# Side-chain changes in a minibinder against a BrnT family toxin

The binder covers a patch of a bacterial BrnT family toxin made up of β-strands, an adjoining loop and one side of a helix. Hydrophobic side chains lie there among polar and charged ones. The 94-residue binder meets this surface mainly through its helices 2 and 4.

Target sequence: MVRLVVRLTGFDWDQANWRKSELKHGVAAAEAEEALLKDPLCQIDPRHSDDEQRYVALGETSEGRRLFISFTVRRGRARVISARPMSRKERAIYDEAKKTP

Starting binder: SENLSPEEIERELERLVRAFRRAVEAGDVRRIIRILERVYRLVKQGKAFEALKRAIREMIRMLKARGWENGFRGFFFVKFLEELLEEVEAMERA

A model of the two together, with the target as the first chain:
Amino acid sequence: MVRLVVRLTGFDWDQANWRKSELKHGVAAAEAEEALLKDPLCQIDPRHSDDEQRYVALGETSEGRRLFISFTVRRGRARVISARPMSRKERAIYDEAKKTP
Amino acid sequence: SENLSPEEIERELERLVRAFRRAVEAGDVRRIIRILERVYRLVKQGKAFEALKRAIREMIRMLKARGWENGFRGFFFVKFLEELLEEVEAMERA
């Protein structure tokens, strides 16, 4: 098991990129931030640049909204590439993983 | 800058598939990630498309055969490979 808890110190938002994602998926920036800060299931995405590590995450907002989030990290700060509601399969995986701490 | 021939890429993919099989059997997540990173870099060279597709499909099959797609890490390894296969197909069409 790889313990890849990403410690984030902040968020960098690309206004143009994020507006497109928010309109497409109906997920606000604050929701994506909550899901990434509230114990997400997180994994390294092998797609990365030399200066930014890329991740995918399954996370949940304080109101229980389950999100799939793609993001990069540079110097502890996350840049969200996209955030959307989980698919049915993603939700099943997430819910099962959260049953067994 | 890396500049492998298509034949060199094919030989490396054959080695990576064998290593991937062993890593999946061993549950070696770190090794799986390193192999996937290497496959991604080979895809970005923009050649050897048939060998790439063959290797990627085999890796997907290996993960699914052992039920990896039903767990968190394996699900995203499969998604990564499926998206990469689509990328190779798109490059081939360009």

All structures and outcomes here come from computation, and no affinity is measured. Each step changes the parent, the best binder so far, and is compared with it.

## 1. E37L/F77L/F80Y

Binder Glu37, in helix 2, rests against target Pro46 and His48. In helix 4, Phe77 touches target Gln43, and Phe80 covers target Pro46 and Arg47. Together the changes are predicted to destabilize the complex severely, and the parent stays. No reliable binding arrangement emerges, so the damage cannot be traced to any one change.

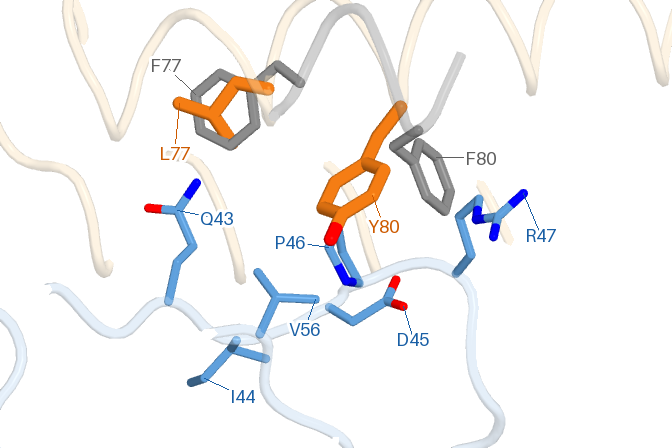
F80Y and F77L near target Gln43, Pro46 and Arg47, with old side chains gray, new ones orange and target residues blue. Here and below, any dashes link polar atoms that lie close in one sampled model; the description keeps to bonds found in a majority of the models.

## 2. L36M/E69L/F75L

Binder Leu36 touches target Pro46, loop residue Glu69 forms a salt bridge with target Lys89, and Phe75 lies against target Lys89, Glu90 and Ile93. The modelled interface deteriorates sharply, and the variant is dropped. Its placement is uncertain, but losing both a charge pair and an aromatic ring may loosen the hold on the target helix.

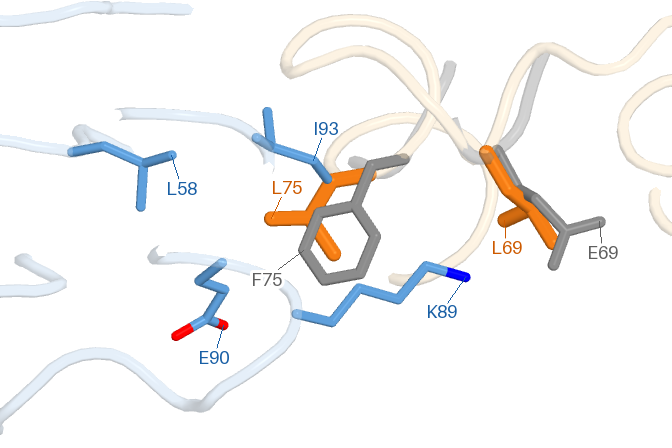
F75L and E69L, laid onto the parent's pose, near target Lys89, Glu90 and Ile93.

## 3. V29Q

Binder Val29, in helix 2, has no lasting target contact. Predicted stability is about the same with glutamine, which also stays clear of the target. The parent is kept.

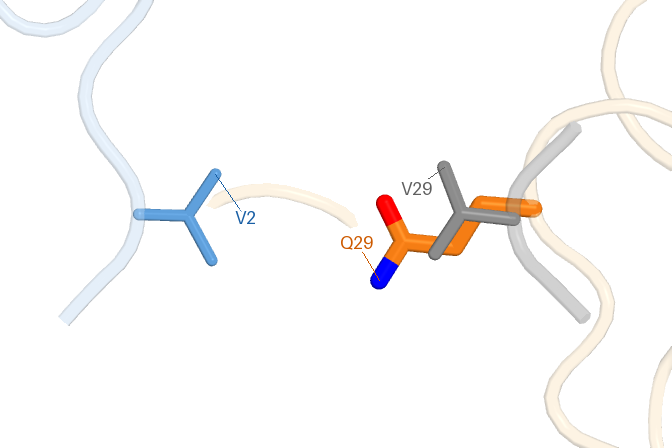
V29Q beside target Val2.

## 4. R57E

Binder Arg57 sits in helix 3, off the interface. Reversing its charge is expected neither to help nor to hurt, and is not adopted. Glutamate finds no target partner either.

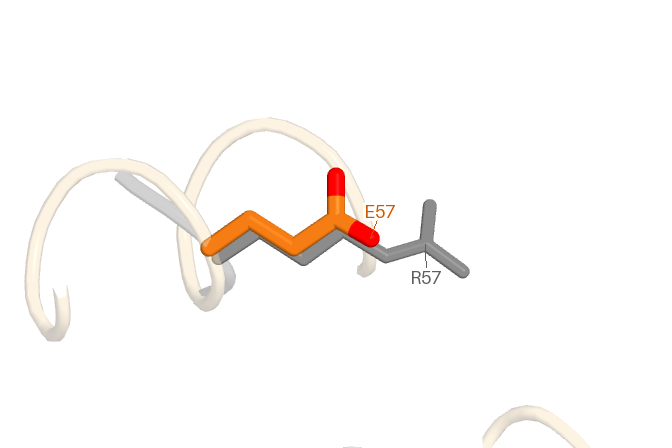
R57E, with no target residue close enough to draw.

## 5. R73L/E83Q

In binder helix 4, Arg73 hydrogen-bonds to target Gln43 and the backbone of target Val2, while Glu83 forms a salt bridge with target Arg47. The pair is expected to hurt badly and is rejected. The variant has no dependable placement, perhaps because polar links vanish at both ends of the helix.

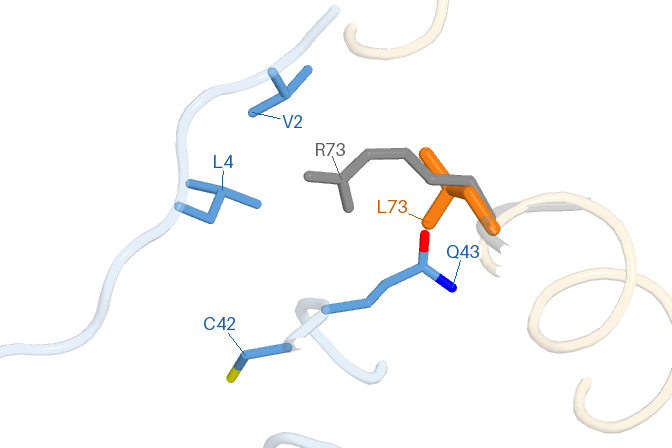
R73L, laid onto the parent's pose, near target Val2, Cys42 and Gln43.

## 6. R30K/Y40L/E83R

Binder Arg30, in helix 2, makes no regular contact, whereas Tyr40 and Glu83 both engage target Arg47. A large destabilization is predicted, leaving the parent in place. The model cannot seat this variant with confidence. Arg47 plausibly suffers from losing an aromatic neighbour and facing a positive charge.

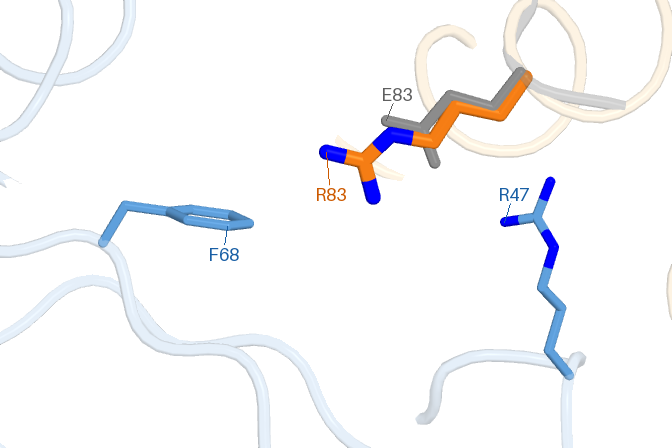
E83R, laid onto the parent's pose, near target Arg47 and Phe68.

## 7. V29E/E37Q

Binder Val29 is free of the target, and Glu37 touches target Pro46 and His48. The modelled interface improves, and this variant becomes the parent. Glu29 gains no steady partner, Gln37 keeps the Pro46 contact, and binder Arg73 loses a hydrogen bond to target Gln43. A neutral amide may suit the target loop, but these contacts do not explain the gain.

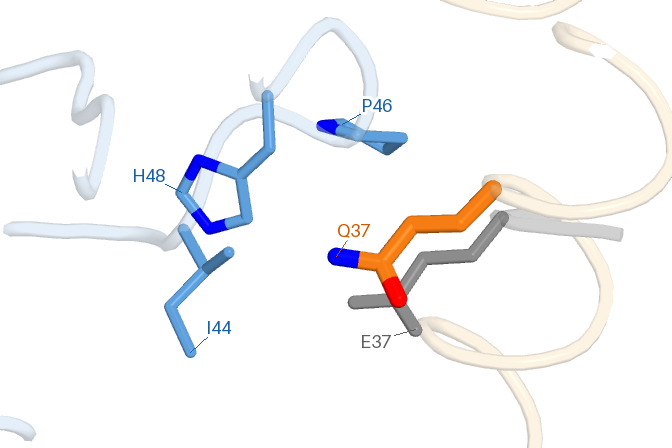
E37Q near target Ile44, Pro46 and His48.

## 8. L52F

Binder Leu52, in helix 3, does not engage the target. The modelled interface is essentially unchanged, so leucine stays. The larger ring does not reach the target either.

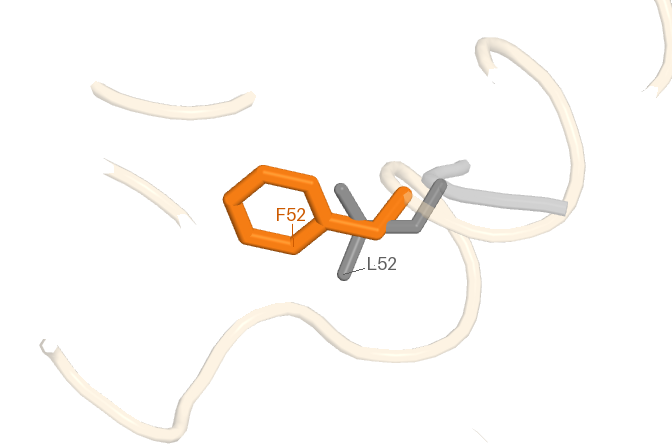
L52F, with no target residue close enough to draw.

## 9. E83Q

In this parent, binder Glu83 only grazes target Arg47. Removing its charge is predicted to destabilize the complex, and glutamate is retained. Gln83 makes similarly faint contact, suggesting that attraction between opposite charges matters even without a close salt bridge.

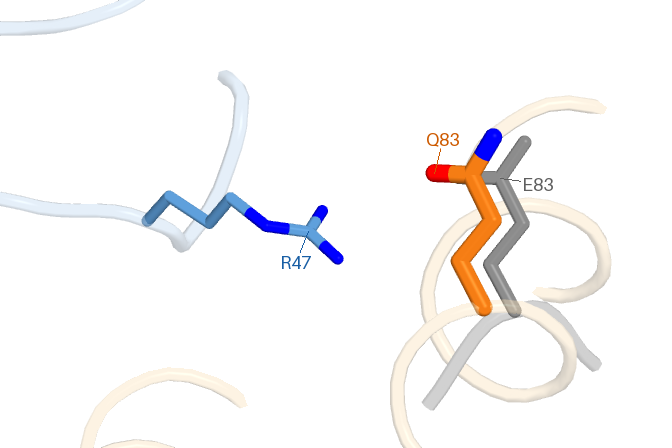
E83Q beside target Arg47.

## 10. R73L

Binder Arg73 hydrogen-bonds to the backbone of target Val2. With leucine, the modelled interface deteriorates, and the parent stands. Leu73 leans on target Gln43 but cannot supply that bond. A bulky nonpolar group may fit poorly among these polar atoms.

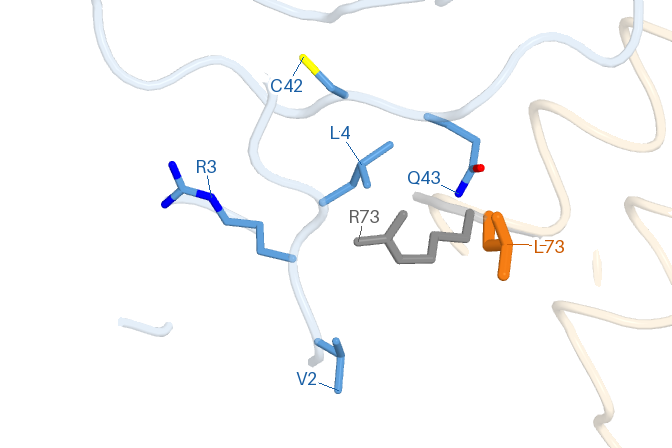
R73L near target Val2, Cys42 and Gln43.

## 11. F75Y

Binder Phe75, in helix 4, lies against target Lys89, Glu90 and Ile93. Tyrosine is predicted to stabilize the complex and is carried forward. Tyr75 keeps those contacts and adds a hydrogen bond to Glu90, although binder Lys79 loses touch with target Phe68. The gain probably comes from giving the carboxylate a hydroxyl partner while preserving the ring.

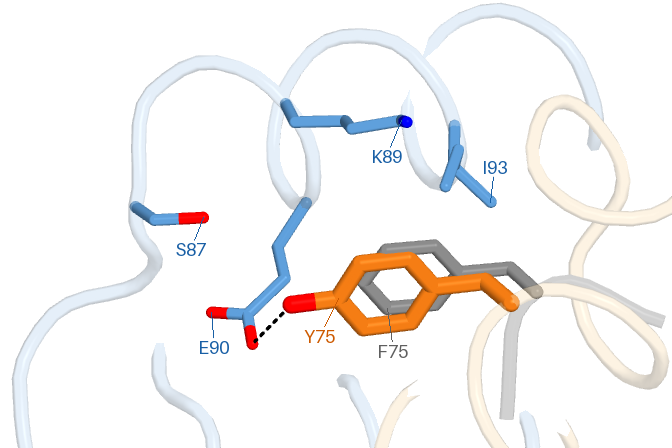
F75Y near target Ser87, Lys89, Glu90 and Ile93.

## 12. R57E

Binder Arg57 remains off the interface in the new parent. The charge reversal again leaves predicted stability about level and is set aside. Glu57 still has nothing on the target to pair with.

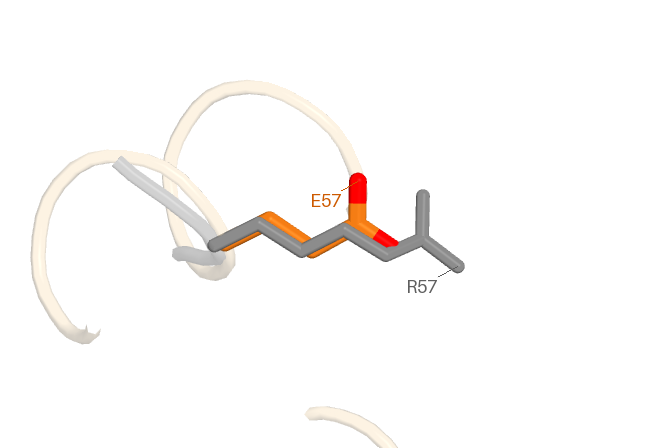
R57E, with no target residue near enough to show.

## 13. E29V/R73Y

Binder Glu29 brushes target Met1, and Arg73 now rests on target Gln43. The combination is expected to hurt and is discarded. Both new side chains touch Met1, and Tyr73 also contacts Gln43, hydrogen-bonding to it through the binder backbone. However, binder Gln37 loses a hydrogen bond that the parent makes to the backbone of target His48. The added bulk may shift the binder unfavourably.

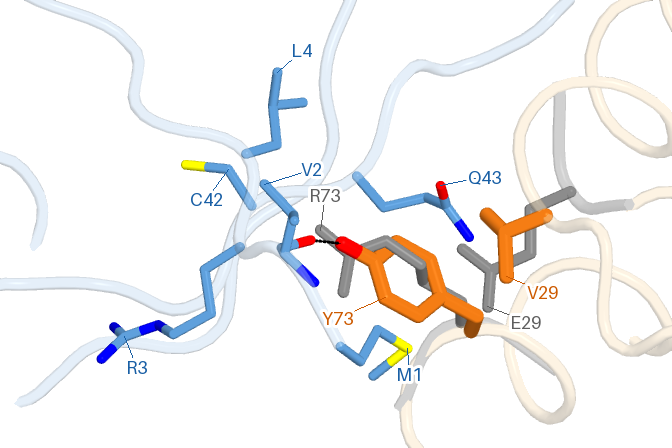
R73Y and E29V near target Met1, Val2 and Gln43.

## 14. R73A/F76N

Binder Arg73 touches target Gln43, while Phe76, also in helix 4, covers target Gln43, Val56, Leu58 and Phe68. Little net change in stability is predicted, and the parent is kept. Both smaller residues only skim the target, and binder Gln37 loses its His48 bond. Binder Phe72 gains contact with target Val56 and Ala57, and Glu29 with target Met1, which may offset the losses.

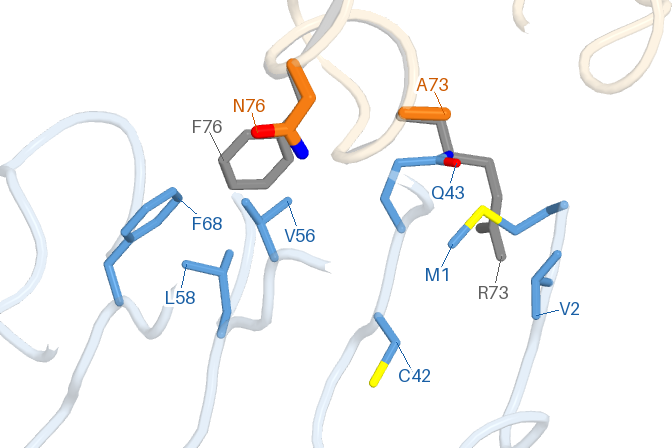
F76N and R73A near target Gln43, Val56, Leu58 and Phe68.

## 15. K64R

Binder Lys64, in helix 3, lacks a target partner. Arginine makes no appreciable difference to the modelled interface and is not retained. It preserves the charge and likewise stays out of contact.

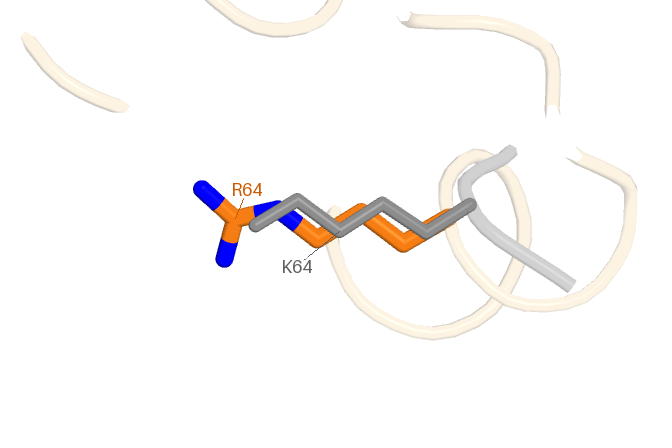
K64R, with no target residue close enough to draw.

## 16. A65E/R73A/V78I

Binder Ala65 in helix 3 and Val78 in helix 4 have no steady target contacts, while Arg73 lies on target Gln43. These changes are expected to help, and all enter the parent. Ala73 scarcely reaches Gln43, and Glu65 and Ile78 remain off the interface. Binder Phe72 trades target Ile93 for Val56 and Ala57, and Phe76 trades target Leu58 for Asp45. As in step 14, a small residue at 73 may let Phe72 settle onto the strands, though no change is isolated.

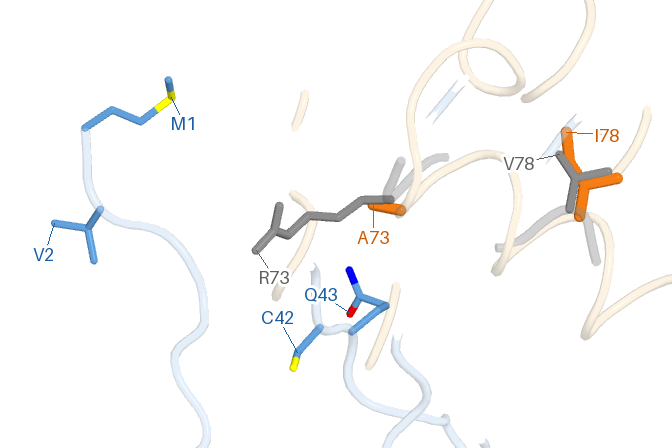
R73A and V78I near target Met1, Val2, Cys42 and Gln43.

## 17. R30E/Q37E/F77M

Binder Arg30 has no target partner, Gln37 touches target Pro46 and hydrogen-bonds to the His48 backbone, and Phe77 contacts target Gln43. The modelled interface deteriorates, so the parent stays. Glu30 makes no contact, and Glu37 still touches Pro46 and hydrogen-bonds to His48. Met77 hardly reaches Gln43, and binder Phe72 loses target Ala57. Looser packing on the strands is one possible cause, and the returning charge at 37 is another.

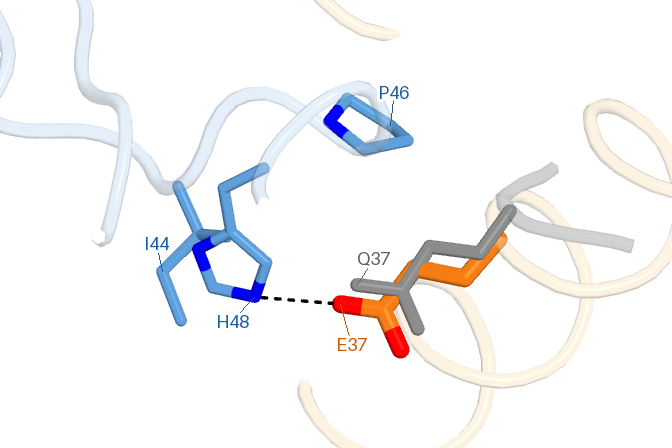
Q37E near target Ile44, Pro46 and His48.

## 18. R22A/R57E/R61E

Binder Arg22 in helix 1 and Arg57 and Arg61 in helix 3 all lie outside the interface. Predicted stability holds roughly steady, and the parent is retained. None of the replacements contacts the target, which probably explains why so large a charge shift matters so little.

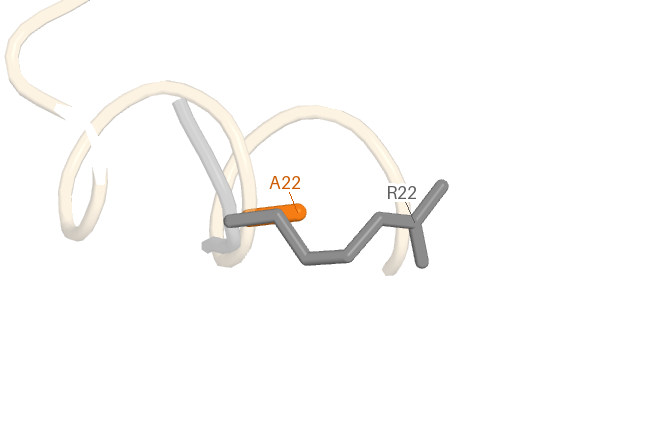
R22A, with no target residue close enough to draw.

## The best design

The step 16 design, V29E/E37Q/A65E/R73A/F75Y/V78I, is the best overall. Its interface is confidently modelled, and the complex is predicted to be much more stable than the starting one.

Final binder: SENLSPEEIERELERLVRAFRRAVEAGDERRIIRILQRVYRLVKQGKAFEALKRAIREMIRMLKERGWENGFAGYFFIKFLEELLEEVEAMERA

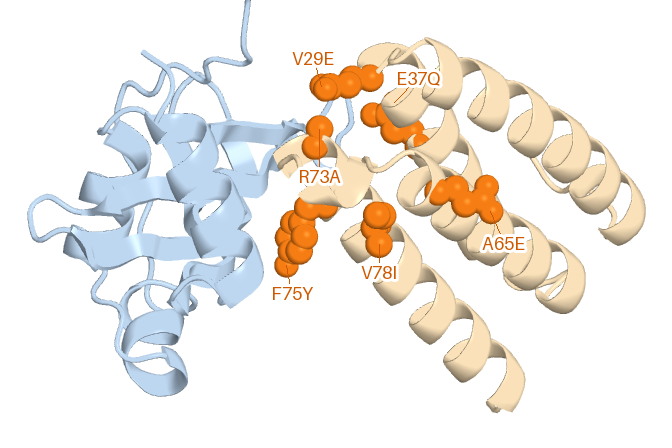
The final complex, with the target pale blue, the binder pale orange and side chains that differ from the start as orange spheres.

## What this target wants from a binder

The predictions favor an aromatic face on binder helix 4. Phe72 covers target Leu41 to Gln43 and Val56 to Leu58, Phe77 meets Gln43, and Phe80 lies over Pro46 and Arg47. Phe76 reaches target Val56 and Phe68, although asparagine is tolerated there alongside R73A. The clearest single gain is tyrosine at 75, which lies on the target helix and hydrogen-bonds to Glu90.

From helix 2, binder Ile33 and Leu36 supply hydrophobic contact with target Ile44 and Pro46. Target Arg47 is met by the ring of binder Tyr40 and by an acid at 83, which the predictions prefer to a neutral amide. They also favor glutamine at 37, beside target His48, and alanine at 73, though both are tested only in combination.

The models argue against removing the negative charge at 83, placing leucine or possibly tyrosine at 73, and replacing several contact residues at once. Changes confined to positions away from the target, in binder helices 1 and 3, offer no predicted benefit.